# Mutational analysis of an antibody Fv against an acyl-CoA-binding protein

The target is an acyl-CoA-binding protein from Neisseriales: MSELEQQFIEMVEAVKNATINFQPNNIEKLKLYAFYKQATIGDIQGECPSVMNMVERAKWNAWNAIKGWSKEKAMQAYIDILKDK

The starting antibody Fv is: VH: EVQLQESGPSLVKPSQTLSLTCSVTGDSIEKGFWSWIRKFPGNKLEYMGYIDPIGITDYHPSLKSRISITRDTSKNQYYLQLNSVTTEDTATYYCARLGSGYWGQGTSVTVSS VL: DIVLTQSPATLSVTPGDSVSLSCRASQSVSNALHWYQQKSHESPRLLIKYISERLSGIPSRFSGSGSGTDFTLSINSVETEDFGMYFCQQDRKDPLTFGGGTKLEIK

A model of the two together, with the target as the first chain:
């Protein structure tokens, strides 16, 4: 396990368990979602949801926008957004 | 209640850039999908594009080389730029929040020498 | 692009008639097919989302049906306020597209 992977896992757990002082706005929530999915799964899979389901469409758009990013790039972006709070 | 209002010129010369503003009240443009749609003479509607909550844009492929949709969240406004217009761009332009039925009243734009 | 073909282009009727408006997609849009009404000098109004789900305040004389590629908007007993343009719209795949519209006019 790389240093980057270990740092990413630790930050994900910290966010999940609320052990850091971080209050994300809606934009930050969507970015974290997309970085997490790209880091753990890779490129987006599945069909684009209707805009009538705005939350799911926004999540899909955010992940689709980083299609082609390496898992490592997504891990670093996840970590960086939390450091820039 | 969300309200949208278009503003901009009613007459633009061929080869110039059409610039329109949509002013939004009643909700933040950081929430939702904010679009431009136009209606041609003859009652045909064309979806032009949108900007989403994090600023990601999507454009109709036929317009992609000359369209830009941007926003200013501090003013709660979003914008259309359409470059290199021709008389075929004469239409009524609407701003609209997708998925919600909130549309502006529309603004008539004529492209003519 | 997903092309939506609406027919007929114009439908002339007398108030009280029942009508069906057709929308056919060039490929499946699953349930992501929606209907708009636009009356003269007004902005379009969303009538029905997801094929058949009427929005609040839309009269029950409007109903939608279909699946996949073939969709119908039905108006039972047309009222004078119903005349205008009707558009189908899909958002299954970008770019979002509208049908060419059906004009419902008085005979």
């Amino acid at each position: 396990m790389s240093e980057l992977e270990q740092q990413f896992i630790e930050m994900v757990e910290a966010v999940k368990n609320a052990t850091i002082n971080f209050q994300p706005n809606n934009i930050e929530k969507l970015k974290l979602y997309a970085f997490y999915k790209q880091a753990t799964i890779g490129d987006i899979q599945g069909e684009c949801p209707s805009v009538m389901n705005m939350v799911e469409r926004a999540k899909w758009n955010a992940w689709n926008a980083i299609k082609g990013w390496s898992k490592e790039k997504a891990m670093q972006a996840y970590i960086d957004i939390l450091k820039d709070k | 209640e969300v309200q949208l209002q278009e503003s901009g010129p009613s007459l633009v010369k061929p080869s110039q850039t059409l610039s329109l503003t949509c002013s939004v009240t009643g909700d933040s443009i950081e929430k939702g999908f904010w679009s431009w749609i136009r209606k041609f003479p003859g009652n045909k509607l064309e979806y032009m594009g949108y900007i989403d909550p994090i600023g990601i844009t999507d454009y109709h492929p036929s317009l992609k080389s000359r369209i830009s949709i941007t926003r200013d969240t501090s003013k709660n406004q979003y914008y259309l730029q359409l470059n290199s217009v021709t008389t075929e761009d004469t239409a009524t332009y609407y701003c609209a929040r997708l998925g919600s039925g909130y549309w502006g009243q529309g603004t008539s734009v004529t492209v003519s020498s | 692009d997903i092309v939506l073909t609406q027919s007929p282009a114009t439908l002339s009727v007398t108030p009280g008639d029942s009508v069906s408006l057709s929308c056919r997609a060039s490929q499946s849009v699953s349930n992501a097919l929606h209907w708009y009404q636009q009356k003269s000098h007004e902005s379009p109004r969303l009538l029905i989302k997801y094929i058949s789900e009427r929005l609040s305040g839309i009269p029950s004389r409007f109903s939608g049906s279909g699946s996949g590629t073939d969709f119908t908007l039905s108006i039972n007993s047309v009222e004078t306020e119903d005349f205008g343009m009707y558009f189908c719209q899909q958002d299954r795949k970008d770019p979002l597209t509208f049908g060419g519209g059906t004009k419902l006019e008085i005979k």

The site comprises a target loop (S50, V51, M52) and helical surfaces spanning N26 to K31 and M54 to A65. Binder residues are prefixed VH or VL, unprefixed residues belong to the target, and numbering is sequential along each chain. Every structure and outcome here is computed, and none has been measured. Each design is compared with the template, the best design up to that point, beginning with the starting Fv.

## 1. VH K31→L / VL Y50→P / VL R92→S

This combination is predicted to be damaging. VH L31 settles against N26, which the lysine only grazed, but VL P50 gives up the tyrosine's contact with S50 and M52, and VL S92 loses the salt bridge to E47. The losses probably outweigh the gain, although their shares cannot be separated.

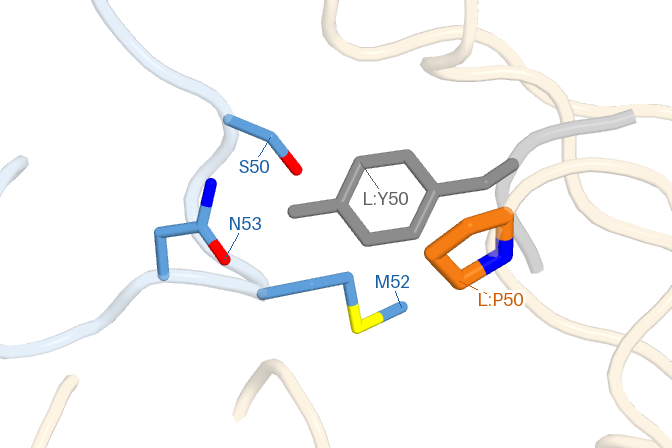
VL Y50→P beside target S50, M52 and N53, with the old side chain gray, the new one orange and target residues blue. Each close-up shows one of several predicted models, with close polar atoms joined by dashes; some don't hold up in repeat predictions, and the text doesn't count them.

## 2. VH G99→N / VL R92→S

The pair is predicted to be tolerated, with no clear gain, and the template stays. VH N99 reaches M54, while the E47 salt bridge disappears again and VL D91 loses its packing against V51. Either that salt bridge contributes little or the asparagine compensates for it.

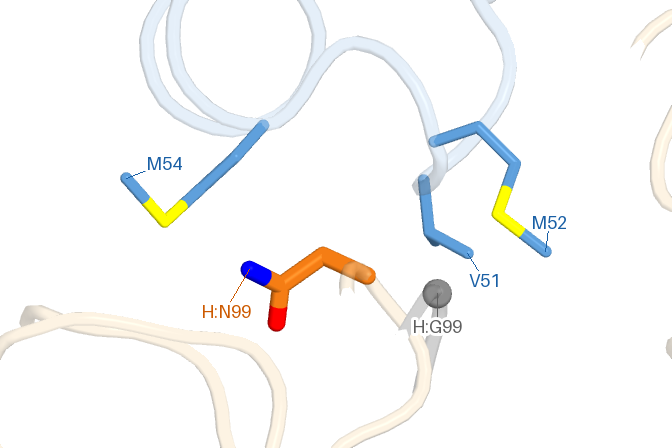
VH G99→N with target V51, M52 and M54.

## 3. VH Y50→F / VL D91→F

The modelled interface improves, and this design becomes the template. VH F50 trades hydrogen bonds to R57 and N61 for packing against V51 and R57. VL D91 had hydrogen-bonded to S50 and the V51 backbone, whereas VL F91 lies against M52 and binds S50 through a backbone hydrogen bond.

The pose shifts: M52 leaves VL H34, L46 and K49 for VL A32, V51 meets VL L96, and R57 gains a salt bridge with VH D58. Nonpolar rings plausibly suit the loop's valine and methionine, but this comparison cannot credit either mutation alone.

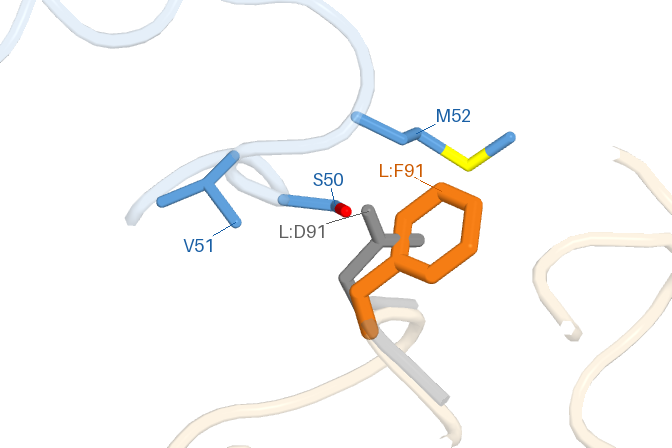
VL D91→F with target S50, V51 and M52, the old binder laid onto the new pose.

## 4. VL D94→V

Predicted affinity is lower. The aspartate formed a salt bridge with R57, which the neutral valine merely brushes. VH F50 also loses contact with R57 and VH I56 with A65, while VH E30 gains I27. The missing charge pair is the likeliest cause.

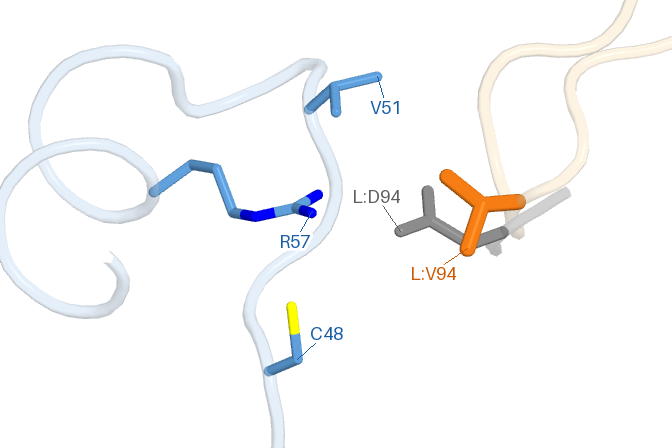
VL D94→V with target C48, V51 and R57.

## 5. VL D94→W

Here the modelled interface deteriorates sharply. Tryptophan finds no lasting contact with the target, and R57 again loses both the salt bridge and the ring of VH F50. Since small and large hydrophobic replacements both fare worse, the position appears to need its negative charge.

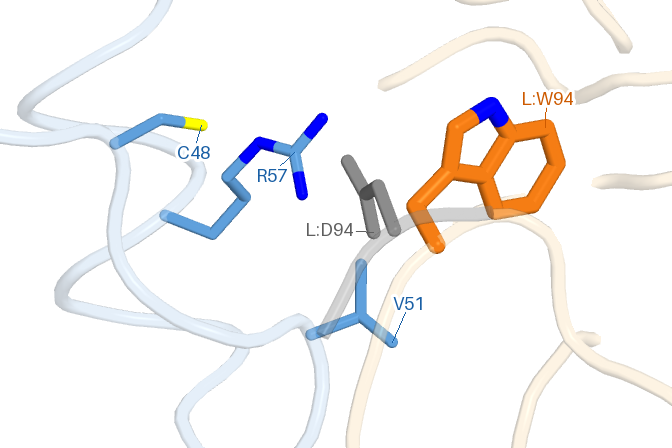
VL D94→W with target C48, V51 and R57.

## 6. VH I54→L

This mutation is predicted to be advantageous and is carried into the template. Leucine keeps the contacts with I27, L30 and A62 and adds K31. The two side chains are isomers, so shape is the probable explanation: branching farther from the backbone seems to fit this largely nonpolar patch better.

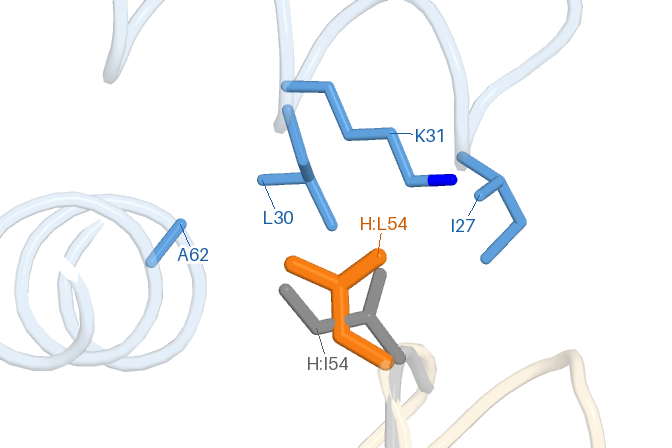
VH I54→L with target I27, L30, K31 and A62.

## 7. VH I29→D / VH F50→Y / VL F91→D

Together these mutations lower predicted affinity. VH position 29 stays clear of the target, while the two reversions restore the original hydrogen bonds to R57, N61, S50 and V51. M52 returns from VL F91 and A32 to VL L46 and K49, and the VH D58 salt bridge and the contact of VH L98 with M54 are lost. The recovered hydrogen bonds apparently do not repay these losses.

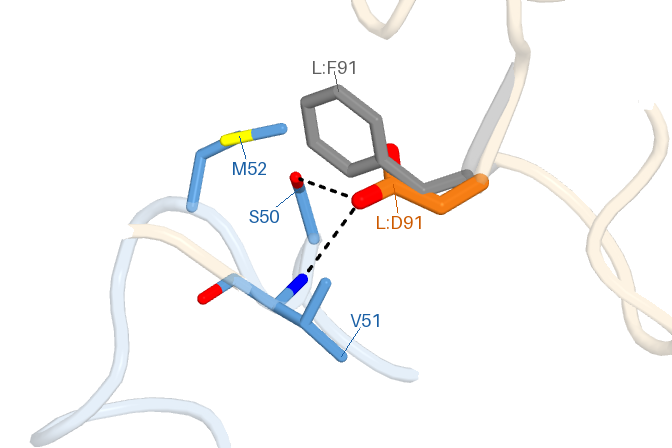
VL F91→D with target S50, V51 and M52, the old binder laid onto the new pose.

## 8. VH D52→N / VH G99→D / VL A32→E

The combination is predicted to be severely damaging. No reliable pose emerges, so new contacts cannot be assigned. In the template, VH D52 hydrogen-bonds to N61, VH G99 grazes M54 and VL A32 touches M52. Placing carboxylates beside methionines may be costly, as may altering the partner of N61.

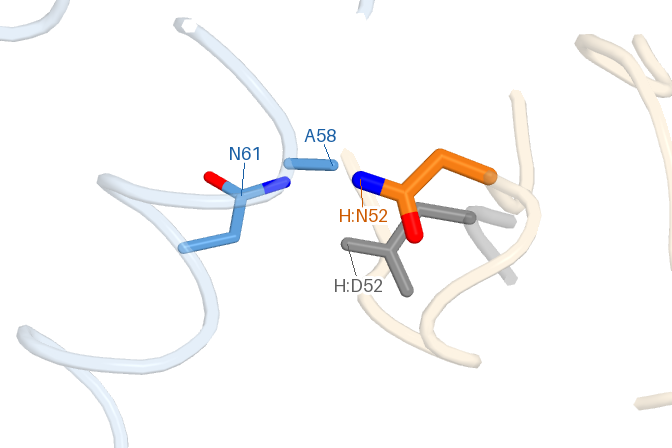
VH D52→N with target A58 and N61, the variant laid onto the template's pose.

## 9. VH D52→R / VH D58→M / VL R92→H

Predicted affinity is far lower, and the binding mode is too uncertain to interpret. The original residues supplied a hydrogen bond to N61, a salt bridge to R57 and a backbone hydrogen bond to S50, respectively. Removing two acids and adding an arginine plausibly disfavors the approach to R57, though no mutation is isolated.

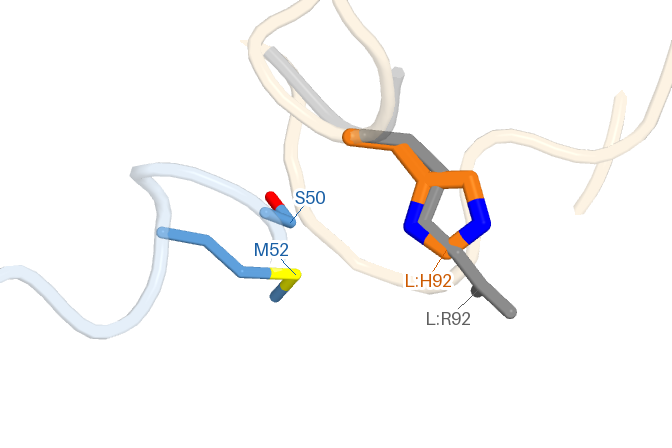
VL R92→H with target S50 and M52, the variant laid onto the template's pose.

## 10. VL F91→D

The modelled interface deteriorates greatly. Aspartate regains its hydrogen bonds to S50 and the V51 backbone, but M52 loses the aromatic ring and VL A32, moving back toward VL L46 and K49. VH F50 also releases V51, and VH L98 releases M54. This single reversion shows that the template depends on VL F91, probably because a ring suits the hydrophobic loop better than a charge that must shed water.

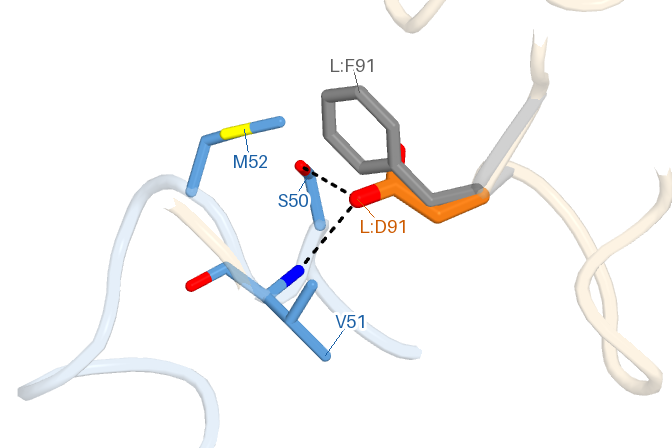
VL F91→D with target S50, V51 and M52, the old binder laid onto the new pose.

## 11. VH F33→W

The substitution is predicted to be damaging. Phenylalanine contacts M54, R57 and A58, whereas tryptophan keeps only M54 and A58, and VH L98 loses V51. The larger ring seems to fit less well against this helix.

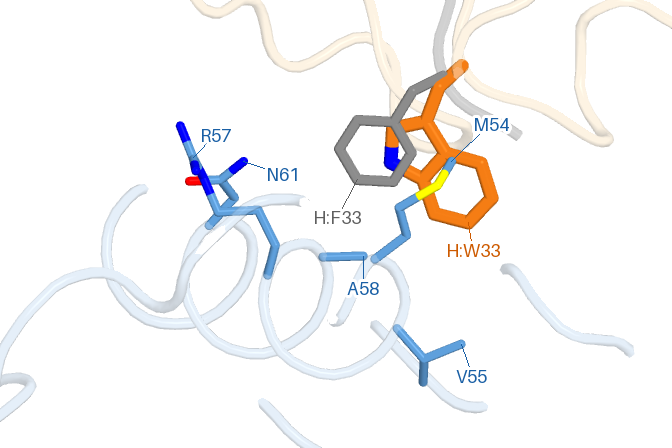
VH F33→W with target M54, V55, R57, A58 and N61.

## 12. VH P53→L / VH I56→G

Predicted affinity is much lower. VH L53 meets L30 more fully than proline did, but VH G56 has no side chain to cover N61, and VH L98 loses M54. Replacing a proline and introducing a glycine may also loosen CDR-H2.

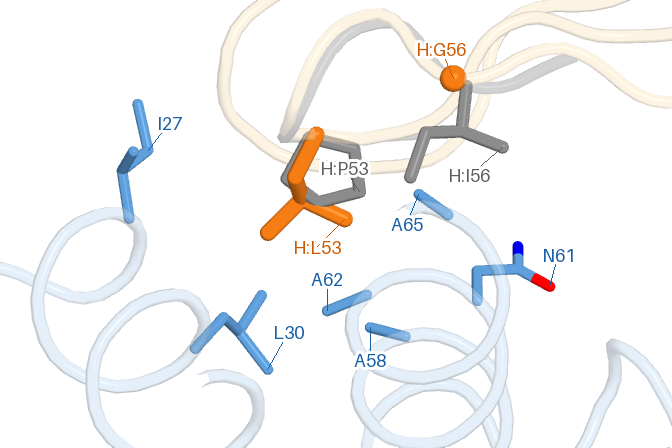
VH P53→L / VH I56→G with target I27, L30, A58, N61, A62 and A65.

## 13. VH F50→Y

This reversion is predicted to be tolerated, without displacing the template. Tyrosine exchanges packing against V51 for contact with R57 and hydrogen bonds to R57 and N61, while VH F33 picks up V51. Either ring appears adequate, which, together with design 10, points to VL F91 as the main source of the gain in design 3.

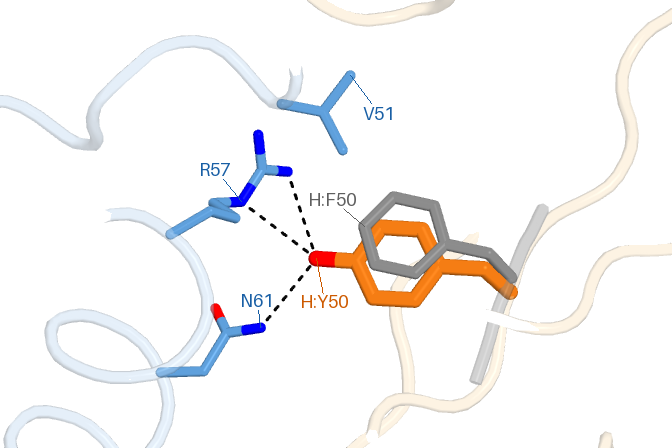
VH F50→Y with target V51, R57 and N61.

## 14. VH I29→D / VH K31→F / VL L96→V

The modelled interface improves, and the template takes all three mutations. VH positions 29 and 31 previously had no stable contact. Now VH D29 forms a backbone hydrogen bond with N26, VH F31 spreads across N26, M54, V55 and A58, and VL V96 retains V51.

In the shifted pose, VH F33 and Y47 gain V51 and VH P53 gains L30, while VH L98 leaves V51 and M54, and VL A32 leaves M52. The new aromatic packing is an attractive explanation, but its contribution is not isolated.

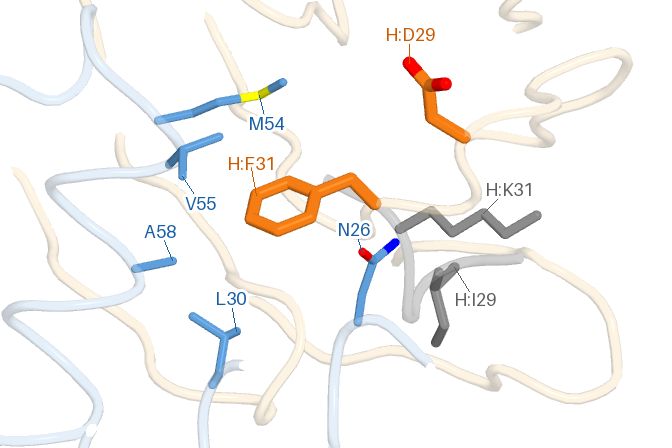
VH K31→F / VH I29→D with target N26, L30, M54, V55 and A58.

## 15. VH L54→R

This mutation is predicted to be strongly damaging. Arginine keeps L30 and K31 but loses I27 and A62. Several contacts gained in design 14, including the N26 hydrogen bond, give way to the earlier ones. A positive charge probably sits poorly on a nonpolar patch bordered by K31.

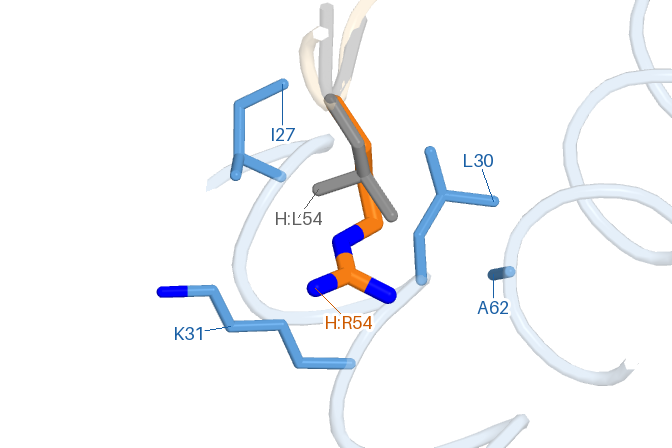
VH L54→R with target I27, L30, K31 and A62.

## 16. VH D52→N / VH D58→Y / VL V96→P

Predicted affinity falls steeply. VH N52 no longer hydrogen-bonds to N61, and VH Y58 swaps the R57 salt bridge for contact with V51, which VL P96 still touches. VL F91 and D94 gain hydrogen bonds to the target loop, but VH D29, F31 and F33 lose N26, M54 and V51, respectively. As in design 9, removing both acids is a plausible cause.

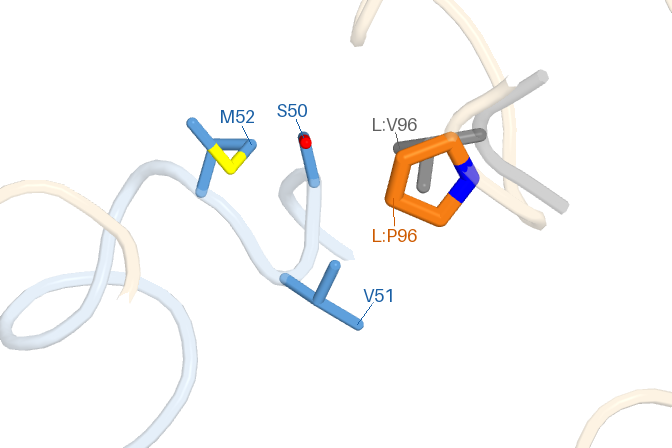
VL V96→P with target S50, V51 and M52.

## The final design and the requirements of the site

Design 14 is the best overall, with a confidently modelled interface and much higher predicted affinity than the starting Fv. It carries VH I29→D / K31→F / Y50→F / I54→L and VL D91→F / L96→V.

Its sequence is: VH: EVQLQESGPSLVKPSQTLSLTCSVTGDSDEFGFWSWIRKFPGNKLEYMGFIDPLGITDYHPSLKSRISITRDTSKNQYYLQLNSVTTEDTATYYCARLGSGYWGQGTSVTVSS VL: DIVLTQSPATLSVTPGDSVSLSCRASQSVSNALHWYQQKSHESPRLLIKYISERLSGIPSRFSGSGSGTDFTLSINSVETEDFGMYFCQQFRKDPVTFGGGTKLEIK

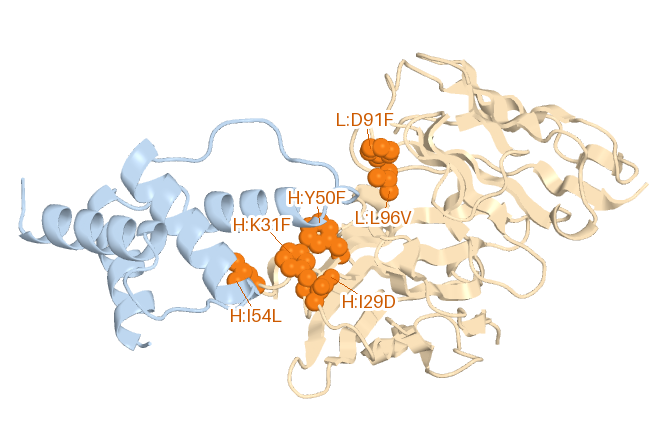
The final complex, with the target pale blue, the binder pale orange and side chains that differ from the start as orange spheres.

The predictions favor well-fitted nonpolar side chains over the target's hydrophobic patches. The clearest cases are phenylalanine at VL 91 against M52, leucine at VH 54 against I27, L30 and A62, and phenylalanine at VH 33 against M54 and R57. VH 50 accepts phenylalanine or tyrosine. VH F31 over M54, V55 and A58 is supported only as part of a combination.

The polar residues of the site appear to need acidic partners. VL D94 opposite R57 has direct support, while the case for VH D58 opposite R57 and VH D52 opposite N61 rests on combined mutations. The predictions disfavor removing these acids, placing aspartate at VL 91 or arginine at VH 54, enlarging VH 33 to tryptophan, and replacing VH P53 and I56 together with leucine and glycine.